# Reading a minibinder interface on a cyclic nucleotide-binding domain protein, one mutant at a time

The target is a cyclic nucleotide-binding domain-containing protein from Bacteroidota, and the sequence below may be only one domain of it. The binder is a 64-residue minibinder: two helices followed by a short C-terminal tail.

Target sequence: MLLEKLLEEFHMDLGMINPEQSRLYDSFFEKMSLKRNTFLIQEGEVERYSYFIAEGMARCWTLNHKGEEQTFWFCKAGTFSMSNISFTLQEKSEFSVQLLVDSVIYRINTEKVNDLYAAIPPLKITFGDLTARLLSRLLKRNIDLIKYSPEQYYLYMMEEYGPVFNSIPLKDIASYLGITPQALSRIRKRIF

Starting binder sequence: SELDEARKEARKIYRKAKKEIKKMDEESEEDGEDPRERRIQRNLVLISALFQISKALSGQFVFF

## The site

Helix 1 of the binder runs past the target's Leu89, Glu91 and Glu94, with Arg11, Tyr14, Arg15 and Lys18 facing them. Helix 2 begins near the target's Leu145 and Tyr176, where Arg36 and Arg39 sit, then passes Asn142, Leu138 and Leu135. The tail places Phe61 and Phe63 among the target's Phe80, Val113, Tyr117, Phe127 and Leu134.

Every structure here, and every gain, loss or tie in binding, is a computed estimate and not a measurement. Each mutant is built on the parent sequence, meaning the best design so far, and replaces it only if it is predicted to bind better.

## Helix 2, helix 1 and the tail

The first mutant is L50Y. Leu50 sits in the second half of binder helix 2 and packs against the target's Ile85 and Leu135. Introducing L50Y into the binder is predicted to leave its affinity for the target about unchanged, so the parent sequence stays. Tyr50 keeps both contacts and adds the target's Leu138, while the binder's Val62 now packs on Phe127. A tyrosine is bulky and still partly greasy, which probably lets it stand in for leucine here without a clear gain.

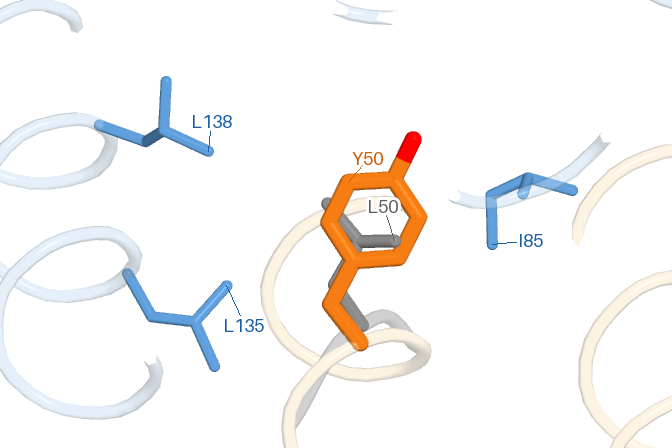
Close-up of L50Y, with the old side chain in gray, the new one in orange and the target's Ile85, Leu135 and Leu138 in blue. Only one of the repeated predictions is pictured each time, with dashes for its possible hydrogen bonds; a bond that most other predictions lack is treated as absent in the text.

The next mutant combines R7L, Y14I, L50T and F64M. In the parent, Arg7 on helix 1 only grazes the target's Thr88. Tyr14, also on helix 1, packs on Ile85, Leu89 and Glu91, and Leu50 is as described above. Phe64, the last residue of the tail, lies loosely near Met82, Leu134 and Leu135. The R7L, Y14I, L50T and F64M change seems to hurt, by the prediction, and the parent sequence stays. The modelled placement is too uncertain to say what the new side chains touch. One plausible factor is lost bulk, since threonine at 50 and isoleucine at 14 offer less surface than the residues they replace, but the four replacements can't be separated.

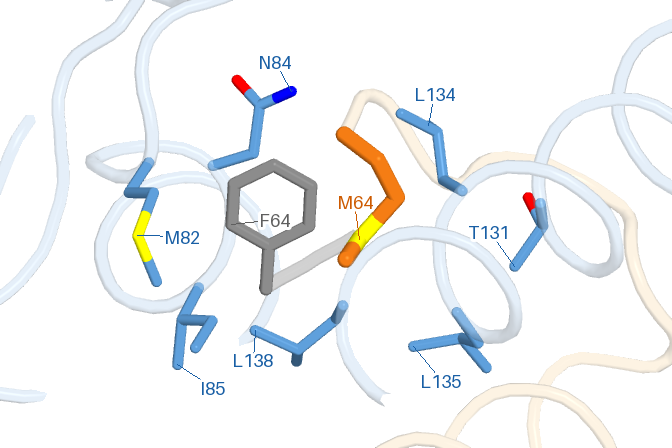
Close-up of F64M, the variant laid onto the earlier design's pose, near the target's Met82, Leu134 and Leu135.

Now R15Y, R36V, R39Q and F61V together. Arg15 on helix 1 forms a salt bridge with the target's Glu91. At the start of helix 2, the side chains of Arg36 and Arg39 hydrogen-bond to the backbone of the target's Leu145 and Tyr176 respectively, and Arg39 also packs on Tyr176. Phe61 in the tail packs on Val113, Tyr117 and Phe127. This set is worth a look, because it is predicted to impair binding to the target. The parent sequence is kept. No dependable position comes out of the model for this mutant, so its contacts stay unknown. Three positive charges disappear at once near a target surface that includes Glu91, which may well contribute, though the set doesn't show how much each replacement matters.

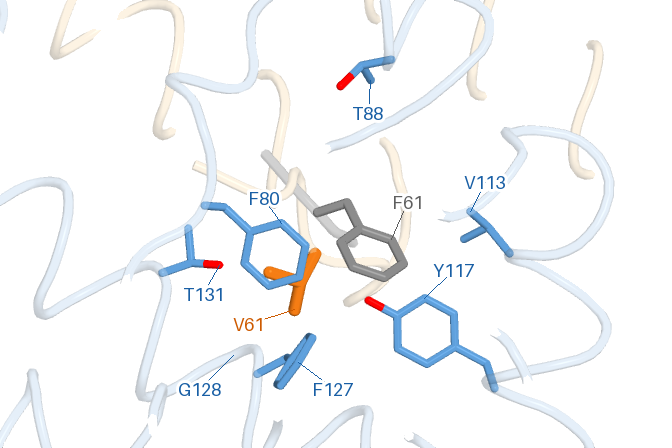
Close-up of F61V, with the target's Val113, Tyr117 and Phe127 among the residues drawn.

The fourth mutant carries R7V, F61L, F63Y and F64N, so it is mostly about the tail. Arg7 and Phe64 have only the light contacts already mentioned, and Phe61 has its pocket of Val113, Tyr117 and Phe127. Phe63 packs on the target's Phe80, Asn84 and Leu134. Of the two, the parent sequence and this variant, the better predicted binder of the target is the parent sequence, which therefore stays. Again the modelled complex is too unsure to read new contacts from. Asparagine at 64 puts a polar group beside methionine and leucines, a likely poor match, but it is only one of four replacements.

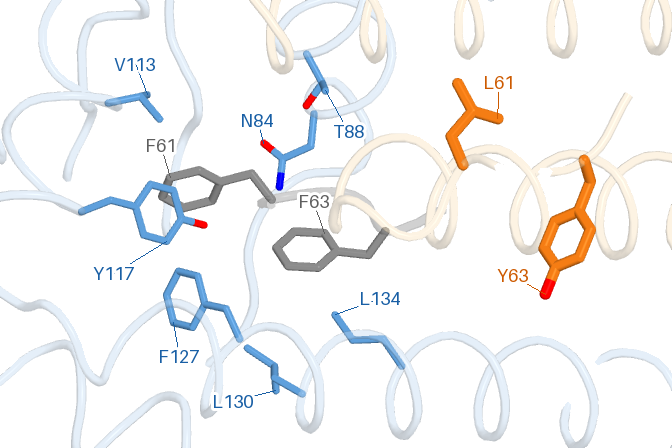
Close-up of F63Y and F61L, the variant laid onto the earlier design's pose, with the target's Val113, Tyr117, Phe127 and Leu134 among the residues drawn.

## The start of helix 2 and the tail

R39M is a single replacement. Arg39, near the start of helix 2, hydrogen-bonds through its side chain to the backbone of the target's Tyr176 and packs on that same residue. Introducing R39M into the binder is predicted to increase its affinity for the target, so this mutant becomes the parent sequence. Met39 gives up the hydrogen bond but packs on Tyr176, Leu177 and Gly178. Elsewhere in the binder, Arg36 now packs on Leu145, Val62 on Phe127, and the backbone of Phe63 hydrogen-bonds to Asn84. An uncharged, greasy side chain probably suits the neighborhood of Leu177 better than a charged one.

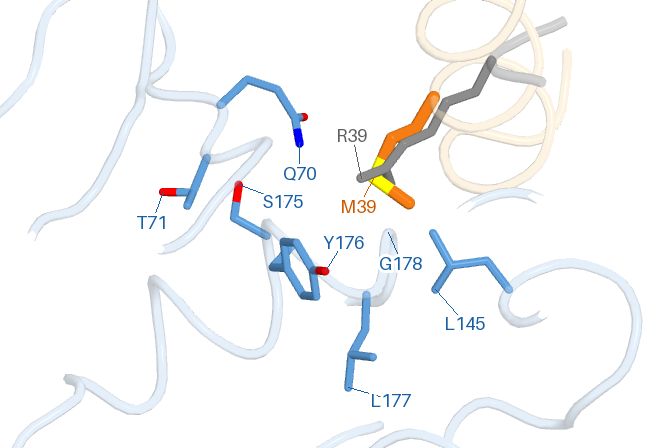
Close-up of R39M, with the target's Tyr176, Leu177 and Gly178 among the residues drawn.

On that new parent come R36W, I40L, V62Q and F64T. Arg36 now hydrogen-bonds to the backbone of the target's Leu145, Tyr148 and Leu177, and packs on Leu145, Pro150 and Gly178. One turn along helix 2, Ile40 packs on Leu145 and Ile146, and its backbone hydrogen-bonds to Asn142. In the tail, Val62 packs on Phe127 and Leu130, and Phe64 on Asn84 and Leu134. The R36W, I40L, V62Q and F64T change seems to hurt badly in the prediction, and the parent sequence stays. The model doesn't settle on a pose, so the new contacts can't be listed. Tryptophan can't replace arginine's charge or its capacity for several hydrogen bonds, which may be part of the loss, but three other replacements came with it.

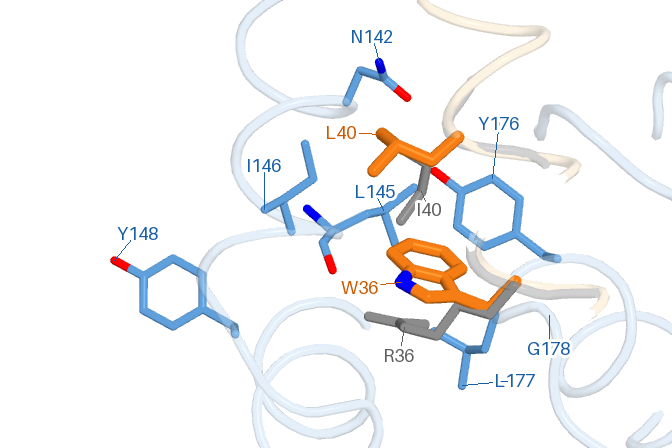
Close-up of R36W and I40L, the variant laid onto the earlier design's pose, with the target's Leu145, Ile146, Tyr148 and Leu177 among the residues drawn.

The next four are F51Y, S54Y, V62H and F63L. Phe51, late in helix 2, packs on the target's Leu135, and Ser54, a turn later, only brushes Thr131 and Leu135. Val62 packs on Phe127 and Leu130. Phe63 packs on Ser50, Phe80, Asn84, Val113 and Phe127, with a backbone hydrogen bond to Asn84. The set is worth a look, because it is predicted to improve binding to the target, and it becomes the parent sequence. Tyr51 keeps Leu135 and hydrogen-bonds to Ser136 and to the backbone of Leu135 and Ser136. Tyr54 packs on Gly128, Thr131, Ala132 and Leu135 and hydrogen-bonds to the backbone of Gly128. His62 packs on Phe127 and Tyr117 and hydrogen-bonds to Tyr117, while Leu63 moves to Thr131, Leu134 and Leu135. Tyrosine brings both an aromatic ring and a polar hydroxyl, a likely fit for a surface that mixes leucine with polar groups. Credit still belongs to the set, not to any one member.

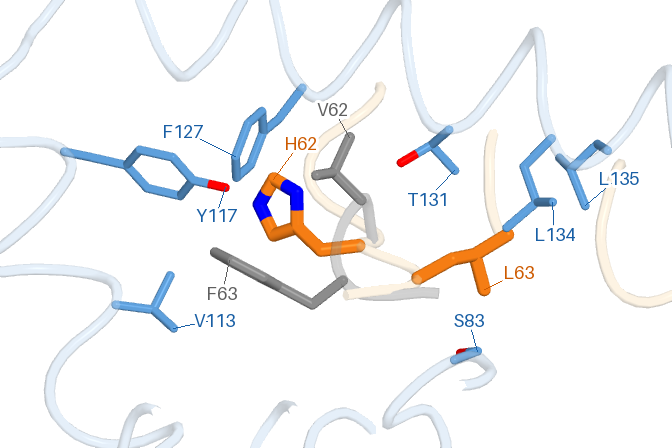
Close-up of F63L and V62H, with the target's Tyr117, Phe127, Thr131, Leu134 and Leu135 among the residues drawn.

Q60N is a small replacement at the start of the tail, where Gln60 packs on the target's Lys124. Of the two, the parent sequence and the Q60N variant, the better predicted binder of the target is the variant, and it is carried forward. Asn60 hydrogen-bonds to Lys124. The tail also adjusts: Phe61 trades a backbone hydrogen bond to Thr131 for packing on it, and the backbones of His62 and Phe64 both hydrogen-bond to Asn84. A polar side chain beside a lysine makes sense, and the shorter one probably just sits better here.

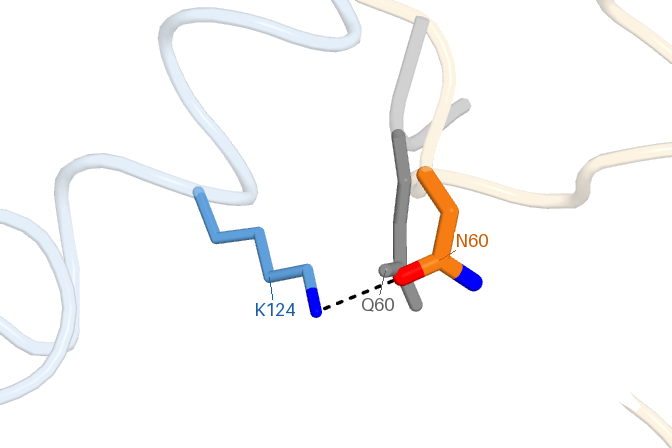
Close-up of Q60N beside the target's Lys124.

## The helix faces and the connecting loop

K19A and L44A come as a pair. Lys19 on helix 1 has no lasting contact with the target, and Leu44 on helix 2 only skims Leu139 and Asn142. Introducing K19A and L44A into the binder is predicted to increase its affinity for the target, and the pair joins the parent sequence. Ala19 still touches nothing, and Ala44 stays lightly near Asn142. Elsewhere, Ala10 now packs on Leu89, Arg36 on Leu145 and Ile53 on Ile85, while Tyr14 leaves Leu89 and the two backbone hydrogen bonds to Asn84 disappear. These mixed shifts don't really explain the gain.

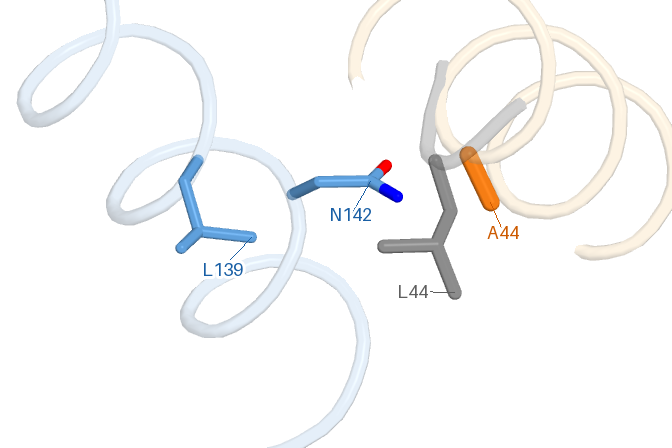
Close-up of L44A near the target's Leu139 and Asn142.

Next, Y14H, R36K, A44K and F61M. Tyr14 packs on the target's Ile85, Glu91 and Glu94. Arg36 has its hydrogen bonds to the backbone of Leu145, Tyr148 and Leu177, plus packing on Leu145, Pro150 and Gly178. Ala44 lies lightly against Asn142, and Phe61 packs on Thr88 and Thr131. The Y14H, R36K, A44K and F61M change seems to hurt a great deal, as predicted, so the parent sequence remains. Without a reliable modelled pose, there are no new contacts to compare. Lysine keeps the charge at 36 but has fewer groups for hydrogen bonding than arginine, one possible contributor among four.

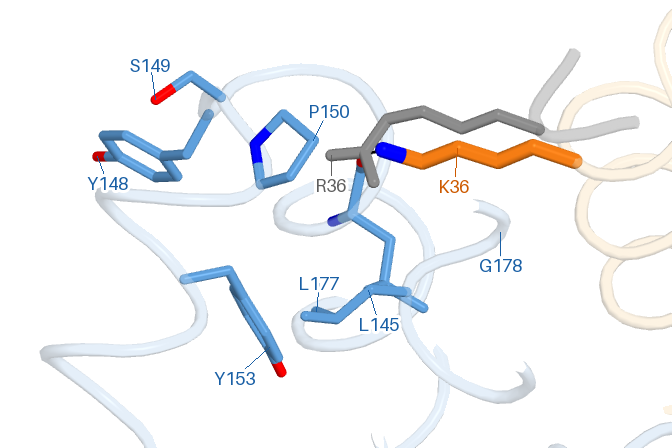
Close-up of R36K, with the target's Leu145, Tyr148, Pro150, Leu177 and Gly178 among the residues drawn.

E29T and I53M pair a residue in the loop between the helices with one late in helix 2. Glu29 has no steady contact with the target, and Ile53 packs on Ile85. The pair is worth a look, because it isn't predicted to move binding to the target appreciably, and the parent sequence stays. Thr29 also touches nothing. Met53 keeps Ile85 and adds Leu89, but Ala10 loses its own packing on Leu89. One greasy side chain for another is a mild swap, which probably explains the tie.

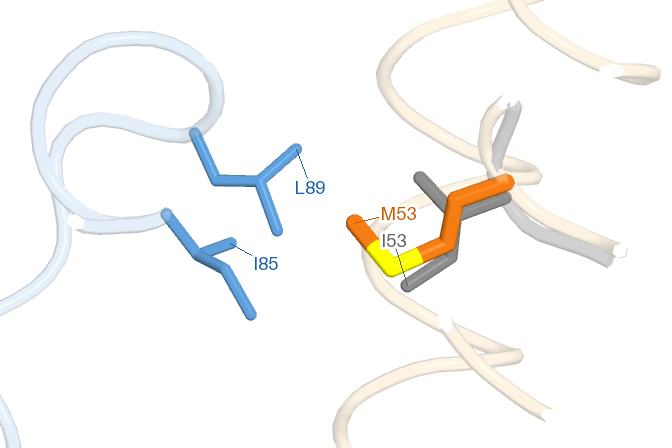
Close-up of I53M near the target's Ile85 and Leu89.

E37T sits near the start of helix 2, where Glu37 has no steady contact with the target. Of the two, the parent sequence and the E37T variant, the better predicted binder of the target is neither, so the parent sequence stays. Thr37 makes no steady contact either, and with nothing gained or lost at the interface, a tie is unsurprising.

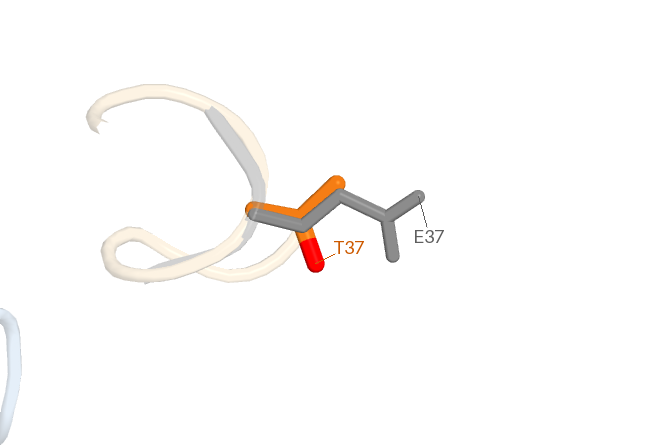
Close-up of E37T, where no target residue is close enough to be drawn.

## Both helices and the end of the tail

This mutant combines A10T, R36K, A44M and F64V. Ala10 on helix 1 packs on the target's Leu89, while Arg36 and Ala44 are as before. Phe64 now packs on Phe10, Phe80, Leu130 and Leu134, with a backbone hydrogen bond to Ser50. Introducing A10T, R36K, A44M and F64V into the binder is predicted to decrease its affinity for the target sharply, and the parent sequence stays. Thr10 still packs on Leu89, and Met44 gains Leu139. Lys36 hydrogen-bonds only to the backbone of Leu145 and packs on Leu145 and Gly178. Val64 packs on Phe80, Phe127 and Leu130 without the Ser50 bond, and Ile53 no longer packs on Ile85. The smaller valine and the reduced bonding at 36 are the likeliest culprits, though the set can't divide the blame.

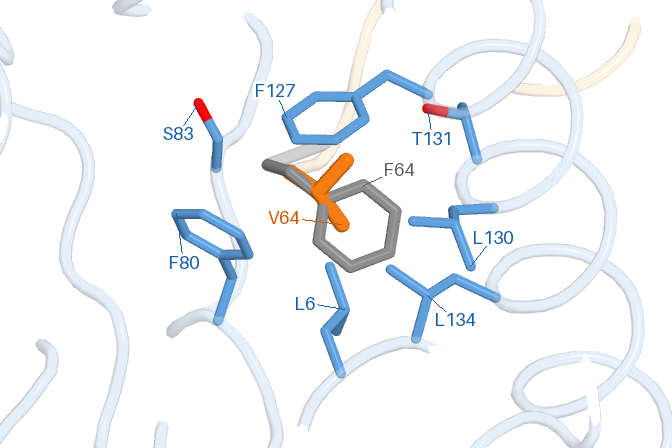
Close-up of F64V, with the target's Phe80, Phe127, Leu130 and Leu134 among the residues drawn.

K8A changes a helix 1 lysine that has no steady contact with the target. The K8A change seems to do almost nothing in the prediction, and the parent sequence stays. Ala8 makes no steady contact, though the binder's Phe64 picks up packing on Phe87. Removing a side chain that isn't at the interface probably costs little.

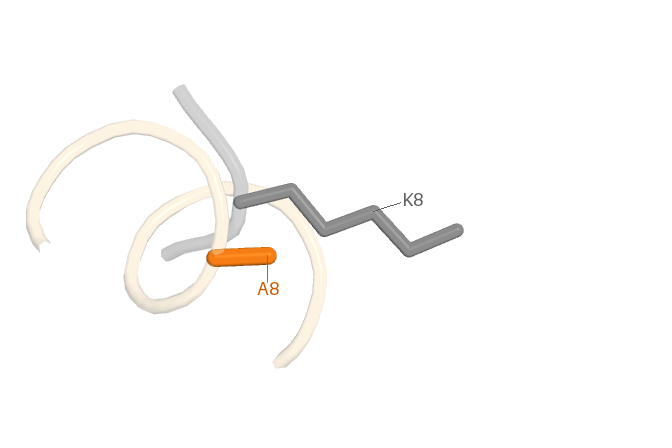
Close-up of K8A, where no target residue is close enough to be drawn.

D25M is at the far end of helix 1, where Asp25 packs on the target's His65. It is worth a look, because it is predicted to leave binding to the target much as it was, and the parent sequence is retained. Met25 only grazes His65, and the backbone of Phe64 loses its hydrogen bond to Ser50. The His65 contact probably carries little weight.

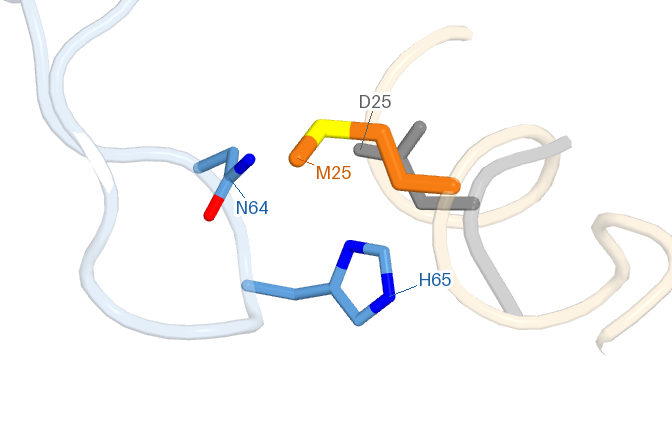
Close-up of D25M near the target's Asn64 and His65.

R36W now appears alone. Arg36 makes the same side-chain hydrogen bonds to the backbone of Leu145, Tyr148 and Leu177, and packs on Leu145, Pro150 and Gly178. Of the two, the parent sequence and the R36W variant, the better predicted binder of the target is the parent sequence. Trp36 packs on Leu145, Ile146, Leu177 and Gly178, but hydrogen-bonds only to the backbone of Tyr176. Around it, Met39 swaps Leu145 and Gly178 for Gln70, Pro35 picks up the target's Asn64, and Tyr14 exchanges Glu94 for Leu89. Tryptophan gains greasy contact, yet that probably doesn't repay the lost hydrogen bonds.

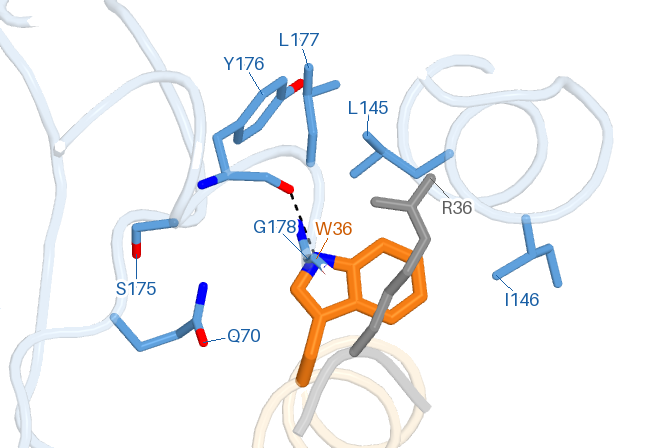
Close-up of R36W, the old binder laid onto the new pose, with the target's Leu145, Ile146, Tyr176, Leu177 and Gly178 among the residues drawn.

## The final complex

The best design is therefore the parent sequence that R36W was tested against. It carries R39M, F51Y, S54Y, V62H, F63L, Q60N, K19A and L44A, and is predicted to bind far better than the starting design.

Final binder sequence: SELDEARKEARKIYRKAKAEIKKMDEESEEDGEDPRERMIQRNAVLISALYQIYKALSGNFHLF

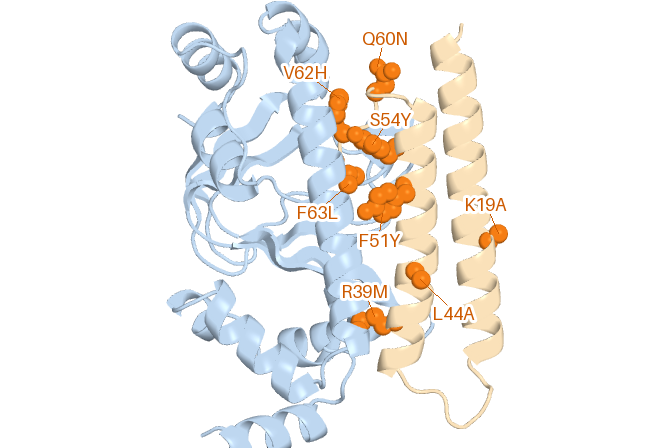
The whole final complex, target in pale blue and binder in pale orange, with the side chains that differ from the start shown as orange spheres.

## What this target wants from a binder

The predictions favor arginine at 36, where its side chain reaches several backbone groups around the target's Leu145, Tyr148 and Leu177. Tryptophan alone is predicted to be worse there, and valine and lysine appear only in sets that lose. Three residues on, the preference flips: methionine at 39 beats arginine on its own, so a flexible, greasy side chain suits the surface near Leu177.

Late in helix 2, the target's Leu135 favors large side chains that can also meet polar neighbors. Tyr51 and Tyr54 do this, though they arrived together with His62 and Leu63. Position 50 tolerates leucine or tyrosine. In the tail, asparagine at 60 is favored beside Lys124, and that result is isolated. Phenylalanine at 61 and 64 looks worth keeping, since every set that replaces either one loses, but neither was tested alone.

On helix 1, the target's Glu91 and Glu94 call for positive partners such as Arg15 and Lys18. That is a reading of the contacts and of charge, as Arg15 changed only within a losing set and Lys18 never did. What the predictions advise against is trimming the tail's aromatics or trading away Arg36. Replacements at positions 8, 37 and 25, which have little or no contact with the target, are expected to change little.